User: The target is the TonB C-terminal domain-containing protein from Gluconobacter morbifer, and the binder is a small single-chain protein.
Target sequence: MDPHHSRAAIYPPAEMVQRRSGEAKIGCTITETVDAENCRVLSATAPDFGLAGLYAVLASKFLPAYRNGQPVSIPWEKTFSFHVSPHTDVPVLDKNHTRLPIYPASIEKGNIQGKINVTCEIDQTGVAHDCTSQDVPEPLRVVAIAYFTQARYYPALRNGSPVTAPFHGSINWSAAHPDDQDGFR
Starting binder, the first template: SFKLLADSIEEAVEIFDDLIFFPVASYGNPFGLDSLIFEANGKDYRIYLDEPDKNGKVLKHTVKPYKR

Folding the sequences together gives this model.
């Protein structure tokens, strides 16, 4: 898969609600013309993990394979892994429904960096309330609070039912120049 | 391009339905997927997402033979 034109697999919502980890292996034939053919689920720990893998492959582009300088048809496989903590008593950030934080020009110009801890109350519908952060410069605090407030969550469960519970998250701002920005988009 | 390998037309239809609605509860139809090319029983097909008519009748698929 072309890393510049690939999509991360969407964590299946039904599995995330139950905090189930799993995997799926997808197989295709990548043709000389870089078409993905004979695509199918080779194995999956559950059917929706298989669908997540197929969707990721469908949404991706491939690079050609060569033998002696000539493009060739080659079998291709990828295992998509899905991991989450099995603890249901804490909310989980929905990475597939969360926009990346915008790095304001005022923060970039001032070369402000550091780790920001944020605490929110996540209600029964997965919406954040009362997000707070302390001991950080105001520009970073505002951006971090906005990020976690606008994010969506899988709520904590008590006896299988959604409940309000605290969420503790963090953001690492690094002062990388544009070509080296790490872990934060 | 992408071509699914299916054991039957019926299986391809089920997979297509699942792919269209897979993230529907949270994310909708990302990338606007409205058709899929697949092979079943040695033949190529394309399945299309049918739209509801102006009267709100039940949505159904259209499967057609596919040639490049």
């Amino acid at each position: 898969m072309d890393p510049h034109h690939s999509r991360a697999a969407i964590y299946p919502p039904a599995e995330m609600v139950q905090r189930r980890s799993g995997e799926a292996k997808i197989g295709c034939t990548i043709t000389e013309t870089v078409d993905a053919e004979n695509c199918r689920v080779l194995s999956a720990t559950a059917p929706d993990f298989g669908l997540a893998g197929l969707y990721a492959v469908l949404a991706s582009k491939f690079l050609p394979a060569y033998r002696n300088g000539q493009p060739v048809s080659i079998p291709w496989e990828k295992t998509f892994s899905f991991h989450v903590s099995p603890h249901t008593d804490v909310p989980v950030l929905d990475k597939n429904h969360t926009r990346l934080p915008i790095y304001p020009a005022s923060i970039e110009k001032g070369n402000i960096q550091g780790k920001i801890n944020v605490t929110c109350e996540i209600d029964q519908t997965g919406v954040a309330h009362d997000c707070t952060s302390q001991d950080v410069p105001e520009p970073l605090r505002v951006v971090a609070i906005a990020y976690f407030t606008q994010a969506r969550y899988y709520p904590a469960l008590r006896n299988g039912s959604p409940v309000t519970a605290p969420f503790h998250g963090s953001i690492n701002w690094s002062a990388a120049h544009p070509d080296d920005q790490d872990g934060f988009r | 391009s992408f071509k699914l390998l299916a054991d039957s037309i019926e299986e391809a239809v089920e997979i297509f339905d699942d792919l269209i609605f897979f993230p529907v509860a949270s994310y909708g139809n990302p990338f606007g997927l409205d058709s899929l090319i697949f092979e079943a029983n040695g033949k190529d097909y394309r399945i299309y997402l049918d739209e509801p008519d102006k009267n709100g009748k039940v949505l159904k698929h259209t499967v057609k033979p596919y040639k490049r």
Every structure and binding effect discussed here is computed, not measured in a laboratory. The first variant carries the substitution Lys3→Arg, in the loop at the binder's N-terminus. One long basic side chain replaces another. What happens?

Expert: It is predicted to destabilize the complex, by a plain margin, so the template stays as it is. In the template, the backbone of Lys3 hydrogen-bonds with the backbones of the target's Ala36, Asn38 and Cys39, while its side chain lies against the target's Glu37, an oppositely charged neighbor. The model finds no reliable placement for the Arg3 variant, so its new contacts can't be read. Because both side chains are positively charged, charge alone doesn't explain the loss.

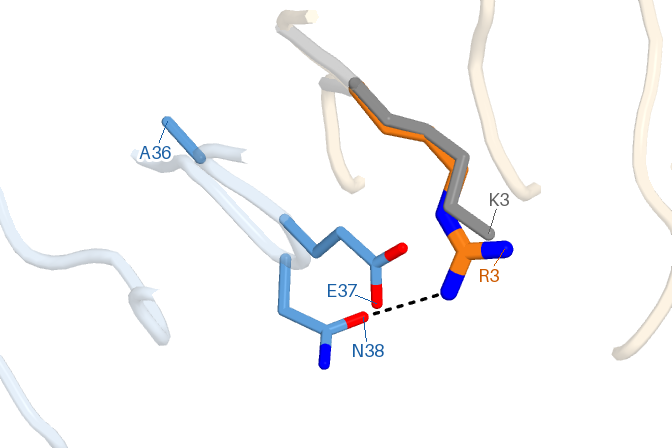
Lys3→Arg, with the old side chain in gray, the new one in orange and the target's Ala36, Glu37 and Asn38 in blue. Each close-up shows one of several predicted models, with close polar atoms joined by dashes; a bond that most other predictions lack is treated as absent in the text.

User: Next come two substitutions in the binder's first helix, Phe21→Arg and Ala25→Glu. One swaps an aromatic ring for a positive charge, and the other puts a negative charge where a methyl group was. Does the helix tolerate them?

Expert: The modelled interface improves plainly, and the variant becomes the new template with both substitutions. Neither position has a lasting contact with the target, before or after. The pose shifts a little, and the binder's Phe31 loses its contact with the target's Arg7. The contacts therefore don't explain the gain, and it can't be divided between the two substitutions.

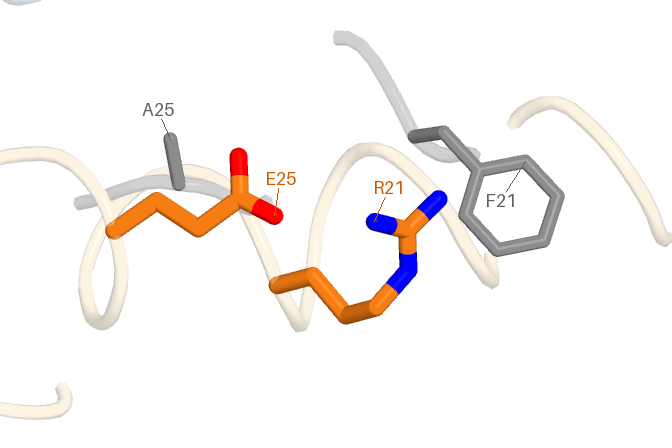
Phe21→Arg and Ala25→Glu on the binder's helix, with no target residue close enough to be drawn.

User: On that template, what do Leu4→Phe, in the N-terminal loop, and Tyr27→Gln, in the helix, do together?

Expert: Together they are predicted to destabilize the complex, and the template is kept. Leu4 rests on the target's Leu54, one apolar side chain against another, and Tyr27 only grazes the target's His97. With Phe4 and Gln27 the model offers no dependable pose. The larger ring at position 4 may be harder to accommodate, but the pairing leaves open which substitution does the harm.

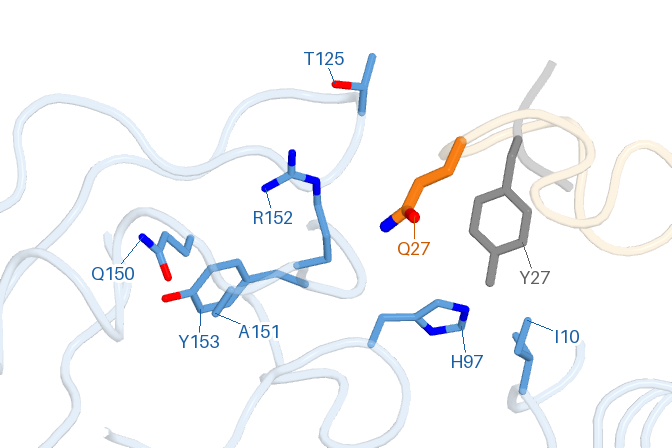
Tyr27→Gln, drawn with target residues including Ile10, His97 and Gln150.

User: Consider Ile15→Arg with Tyr27→Phe, both in the helix. The first trades an apolar side chain for a charged one, and the second only removes a hydroxyl group.

Expert: This variant deteriorates badly in the predictions, so neither substitution is carried forward. In the template, Ile15 lightly touches the target's Leu54 and Tyr27 lightly touches His97. The variant has no trustworthy placement to compare. A likely contributor is the positive charge brought near apolar Leu54, although the change at position 27 can't be ruled out.

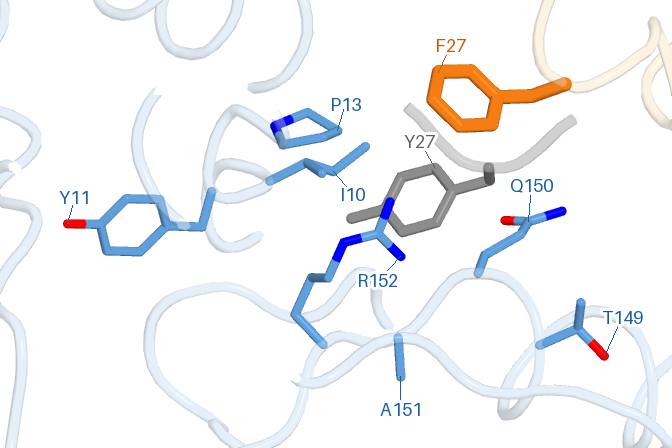
Tyr27→Phe, with the variant laid onto the earlier design's pose beside the target's Ile10, Tyr11 and Pro13.

User: Now two aromatic residues change at once: Phe22→Leu in the helix and Phe31→His in the loop that follows.

Expert: The complex is predicted to be about as stable as before, and the template doesn't change. Phe22 lies against the target's Pro12, Leu51, Ala52 and Tyr55; Leu22 keeps only Tyr55. Phe31 touches Ile10, Tyr55 and Phe184 of the target, whereas His31 has no lasting contact. As the pose shifts, the binder's Phe2 reaches the target's Leu54, Ser26 meets Asn96, and Arg68 forms a salt bridge with Asp35. Those gains may offset the losses.

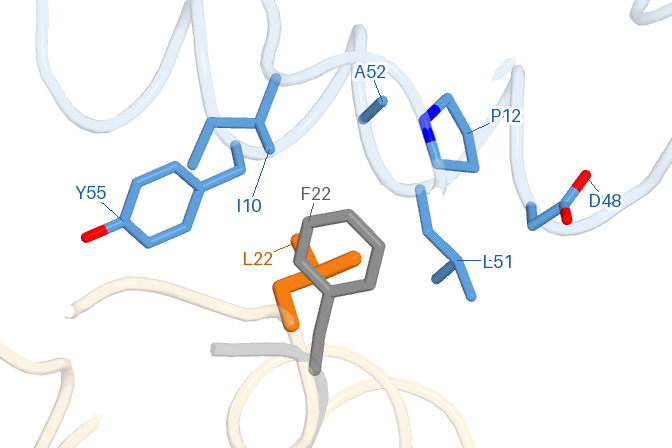
Phe22→Leu beside the target's Pro12, Leu51, Ala52 and Tyr55.

User: What if position 22 loses its side chain altogether, with Phe22→Gly as the only substitution?

Expert: A large predicted destabilization follows, and the template keeps Phe22. That ring covers the target's Pro12, Leu51, Ala52 and Tyr55, a largely apolar patch. Glycine has nothing to put there, and the model no longer settles on a reliable pose. The probable reason is the lost apolar bulk, which leucine, in the previous variant, supplies in part.

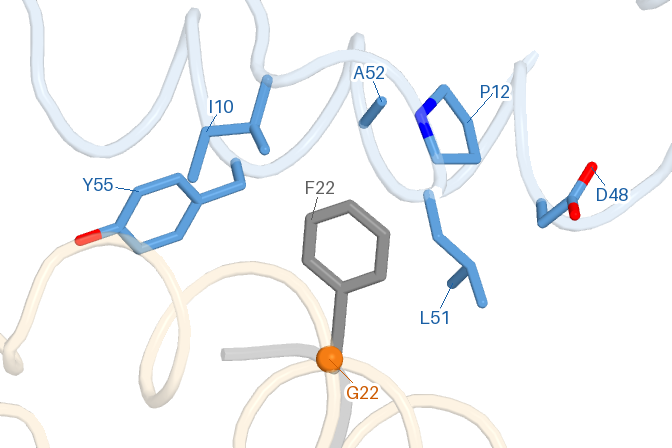
Phe22→Gly beside the target's Pro12, Leu51, Ala52 and Tyr55.

User: Asn29→His is a single substitution in the loop after the helix. Does a ring help there?

Expert: It makes no real difference to the predicted stability, and the template stands. Asn29 has no lasting contact with the target. In the variant, the backbone of His29 hydrogen-bonds to the target's Arg7, and the residue also rests against Arg7 and Phe184. The pose shifts, and the binder's Phe31 gains the target's Leu58. More contacts, then, don't bring a better prediction here, and the contacts don't say why.

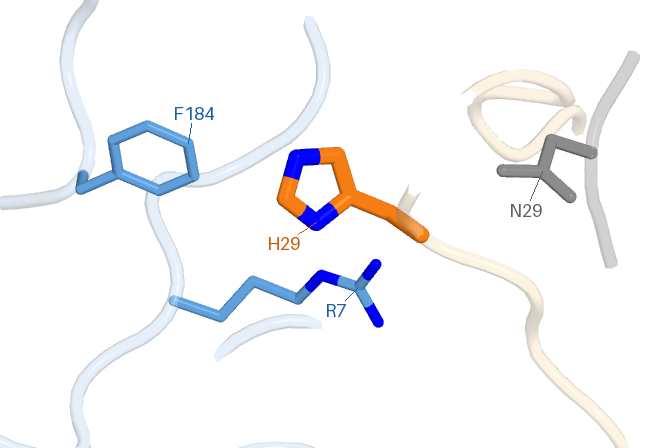
Asn29→His beside the target's Arg7 and Phe184, with the old binder laid onto the new pose.

User: Back in the N-terminal loop, Phe2→Met exchanges an aromatic side chain for a flexible one that is still apolar.

Expert: The modelled interface deteriorates plainly, so Phe2 stays in the template. Phe2 sits against the target's Cys39, Val57 and Leu58. Met2 gives no dependable placement, so its own contacts are unknown. Since methionine is also apolar, the inference is that this site benefits from the aromatic ring and not merely from greasiness.

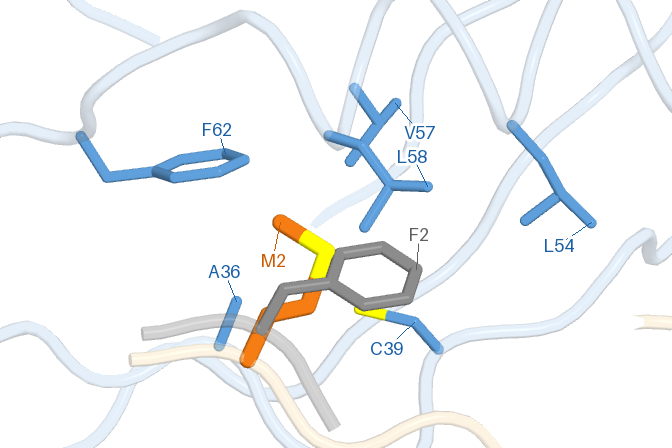
Phe2→Met beside the target's Cys39, Leu54, Val57 and Leu58.

User: Asp18→Glu, in the helix, keeps the negative charge and lengthens the side chain slightly. Is that enough to matter?

Expert: Not noticeably: the complex is predicted to be about equally stable, and the template is unchanged. Both Asp18 and Glu18 lie against the target's Leu51. A small shift in pose also lets the binder's Arg68 form a salt bridge with the target's Glu37. Keeping the same charge and the same neighbor probably accounts for the small effect.

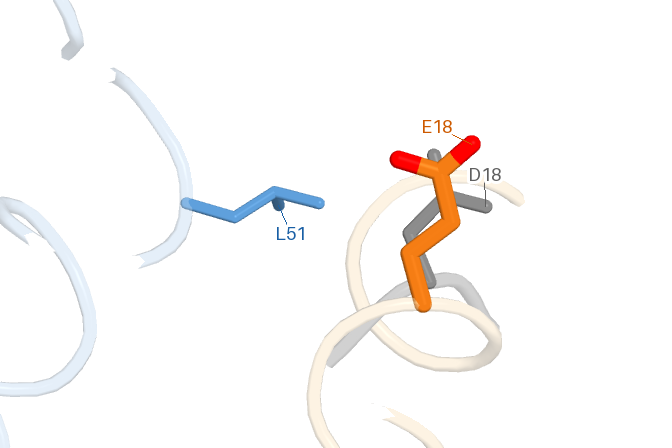
Asp18→Glu beside the target's Leu51.

User: Suppose both Phe2 and Phe22 are replaced by smaller apolar residues, as Phe2→Ile and Phe22→Ala.

Expert: This pair is predicted to destabilize the complex strongly, and the template retains both phenylalanines. Phe2 covers the target's Cys39, Val57 and Leu58, while Phe22 covers Pro12, Leu51, Ala52 and Tyr55. With Ile2 and Ala22 no reliable pose emerges. Lost aromatic surface and bulk are the likely cause, but the variant doesn't show how much each position contributes.

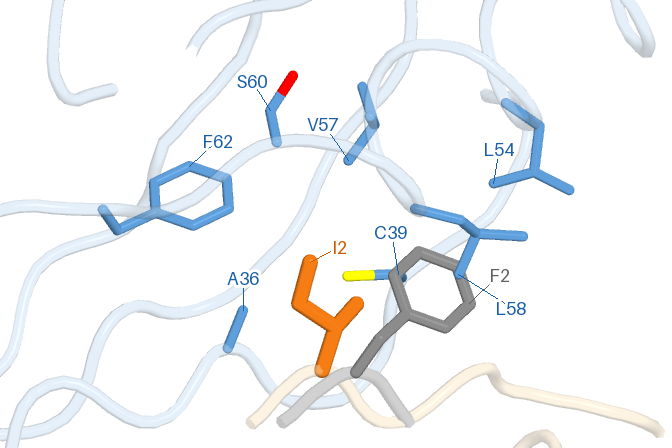
Phe2→Ile beside the target's Cys39, Leu54, Val57 and Leu58.

User: And Phe2→Gly, alone, which removes that side chain entirely?

Expert: The variant is plainly worse in the predictions, and it isn't adopted. The contacts of Phe2 with Cys39 and Val57 disappear, and Gly2 is left with a backbone-to-backbone hydrogen bond to the target's Leu58. The pose shifts: the binder's Ser1 gives up its hydrogen bonds to Asp35 for a backbone one with Ser60, and Leu19 trades Leu51 for Leu54 and Leu58. These new contacts apparently don't make up for the missing ring.

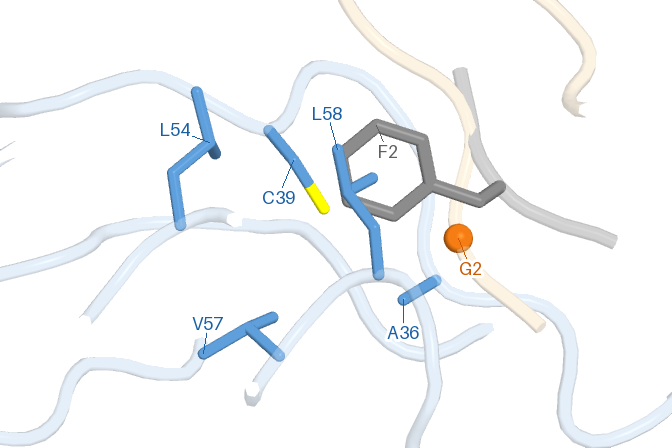
Phe2→Gly beside the target's Cys39, Leu54, Val57 and Leu58.

User: At the very first residue, Ser1→Met replaces a small polar side chain with a long apolar one.

Expert: This substitution is predicted to stabilize the complex, a plain gain, and Met1 enters the new template. Ser1 hydrogen-bonds to the target's Asp35 through both its backbone and its side chain, and pairs with the backbone of Ala36. Met1 keeps the backbone bonds and gives up the side-chain one, but now lies along Asp35 and Glu37. Its greater size, allowing wider contact, is a plausible reason.

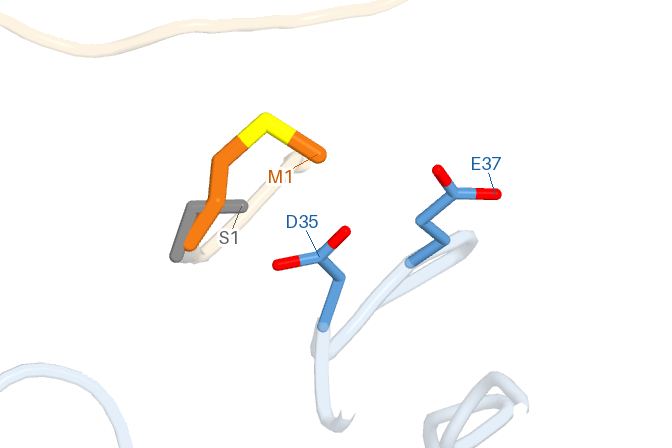
Ser1→Met beside the target's Asp35 and Glu37.

User: With Met1 in place, the next variant combines Ser26→Ala, in the helix, with Asp34→His, in the loop.

Expert: The modelled interface deteriorates, so the template keeps Ser26 and Asp34. Neither of those residues has a lasting contact with the target. Afterwards Ala26 comes just within reach of the target's Ile10, and His34 still meets nothing. The pose shifts, but the contacts don't explain the loss, nor do they show which substitution is responsible.

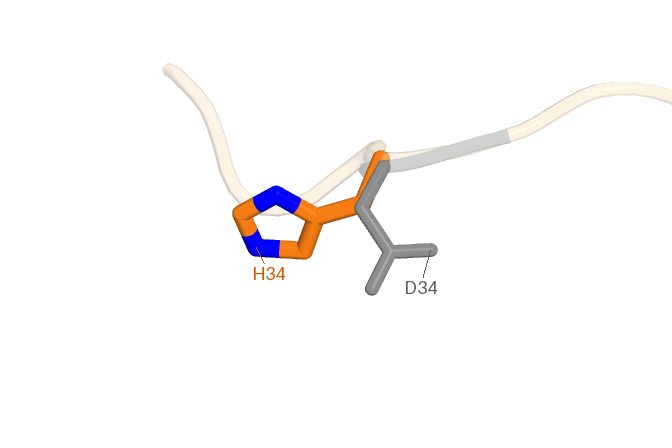
Asp34→His, with the old binder laid onto the new pose and no target residue close enough to be drawn.

User: Tyr27→Phe returns, this time with Ile37→Val in the binder's first strand. Both are modest changes.

Expert: Even so, the pair is predicted to destabilize the complex, and the template doesn't move. Tyr27 rests on the target's His97, a contact Phe27 doesn't hold. Position 37 has no lasting target contact with either residue. The pose also shifts, and Met1 loses the target's Glu37. Those two lost contacts may explain the result, but they can't be assigned to one substitution.

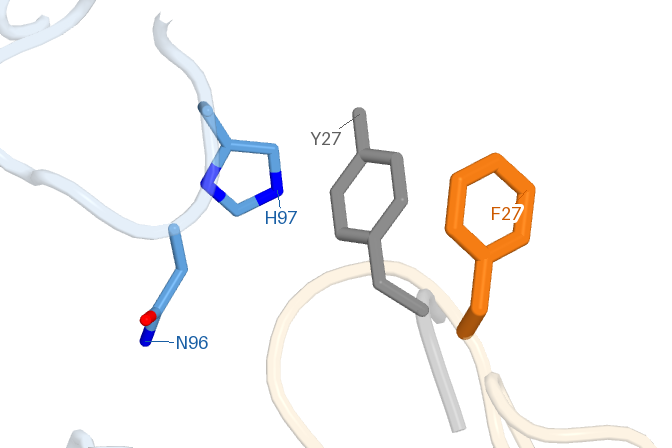
Tyr27→Phe beside the target's Asn96 and His97.

User: Two helix positions change next: Pro23→Leu and, once more, Ser26→Ala.

Expert: The complex is predicted to be plainly more stable, and the template takes on both substitutions. Pro23 touches the target's Ile10 and Pro13; Leu23 lies against Tyr55 instead. Ala26 now contacts Pro13, and its backbone hydrogen-bonds to His97.

The pose shifts as well. Arg21 forms a salt bridge with the target's Asp48, and Tyr27 gains Ile10. On the other side of the ledger, Glu25 sits near the like-charged Asp48, Leu5 loses Arg40, and Leu19 and Phe22 lose Tyr55. The new salt bridge and apolar contacts may outweigh these costs. Ser26→Ala appeared earlier in a losing pair, so no credit can be given to it alone.

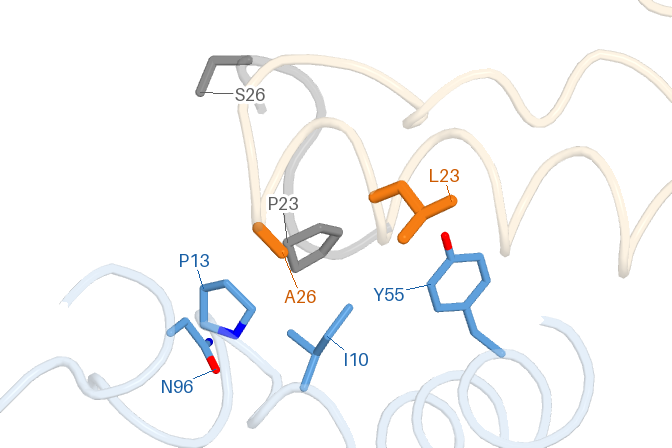
Pro23→Leu and Ser26→Ala beside the target's Ile10, Pro13, Tyr55 and Asn96.

User: What about Leu33→Tyr in the loop with Leu36→Val in the first strand?

Expert: The predictions turn sharply worse, and both leucines remain in the template. Leu33 sits on the target's Leu58; Tyr33 keeps that contact and adds Tyr55. Leu36 brushes Leu58, and Val36 doesn't. Elsewhere Leu4, Leu5 and Tyr27 pick up contacts, but Leu19 loses Leu51, Phe22 loses Ile10, and Ala26 loses its backbone hydrogen bond to His97. Disturbing the helix's contacts may cost more than the added ones return, though the pair can't be separated.

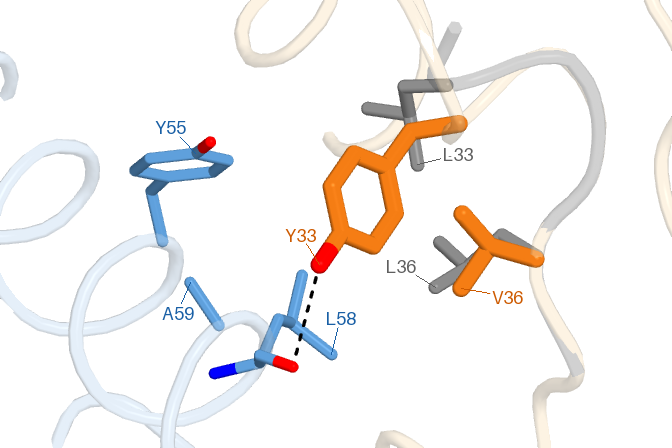
Leu33→Tyr and Leu36→Val beside the target's Tyr55, Leu58 and Ala59.

User: Finally, Tyr27→Asn, on its own, replaces the ring with a small polar side chain.

Expert: Predicted stability stays about the same, and the template is retained. Tyr27 lies against the target's Ile10 and His97. Asn27 makes only faint contact with Ile10, Asn96 and His97. In this template, the tyrosine ring therefore seems to contribute little.

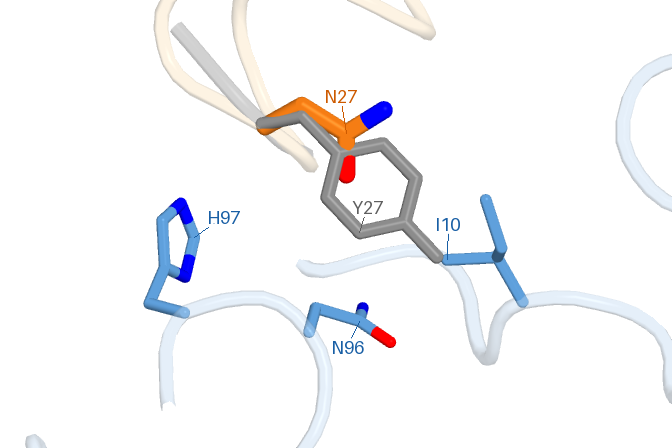
Tyr27→Asn beside the target's Ile10, Asn96 and His97.

User: Which design is the best overall, and how does it differ from the start?

Expert: It is the template with Ser1→Met, Phe21→Arg, Pro23→Leu, Ala25→Glu and Ser26→Ala, and its complex is predicted to be far more stable than the starting one.
Final binder: MFKLLADSIEEAVEIFDDLIRFLVEAYGNPFGLDSLIFEANGKDYRIYLDEPDKNGKVLKHTVKPYKR

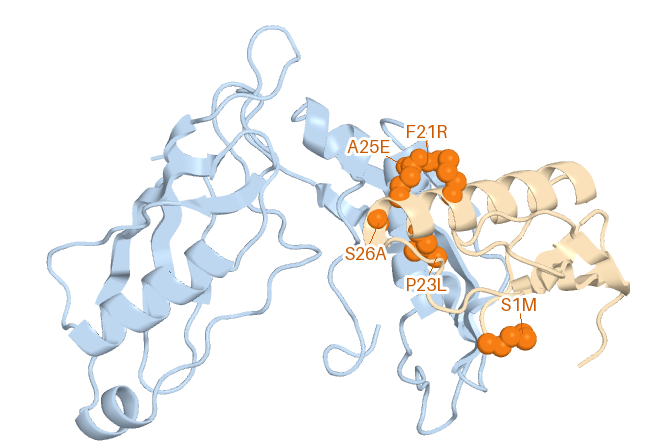
The whole final complex, with the target in pale blue, the binder in pale orange and the side chains that differ from the start as orange spheres.

User: So what does this target want from a binder?

Expert: The predictions favor two apolar anchors. Position 2 should be phenylalanine, set against the target's Cys39, Leu54, Val57 and Leu58: methionine and glycine each weaken the prediction alone, and isoleucine does so in a pair. Position 22 needs apolar bulk against Ile10, Pro12, Leu51 and Ala52. Phenylalanine serves well, leucine is tolerated alongside another change, and glycine is very costly.

Around these anchors, the N-terminal loop lines up with the target's residues 35 to 39 largely through backbone hydrogen bonds. Methionine is favored at position 1, and lysine over arginine at position 3. Leucines at 4, 19 and 33 supply further apolar contact with Leu51, Leu54 and Leu58. The changes tried at 4 and 33 came in losing pairs, so keeping leucine there is the cautious choice.

On the helix, Arg21 can meet the target's Asp48, while leucine at 23 and alanine at 26 are favored as a pair. Glu25 came in with Arg21, so its own value is uncertain, especially so near Asp48. Position 18 accepts either acidic residue, and position 27 accepts asparagine in the final template.

What to avoid is trimming the two phenylalanines, placing a charge at position 15 near Leu54, a warning tempered by its paired test, and counting contacts as proof of gain: several variants add contacts without improving the prediction.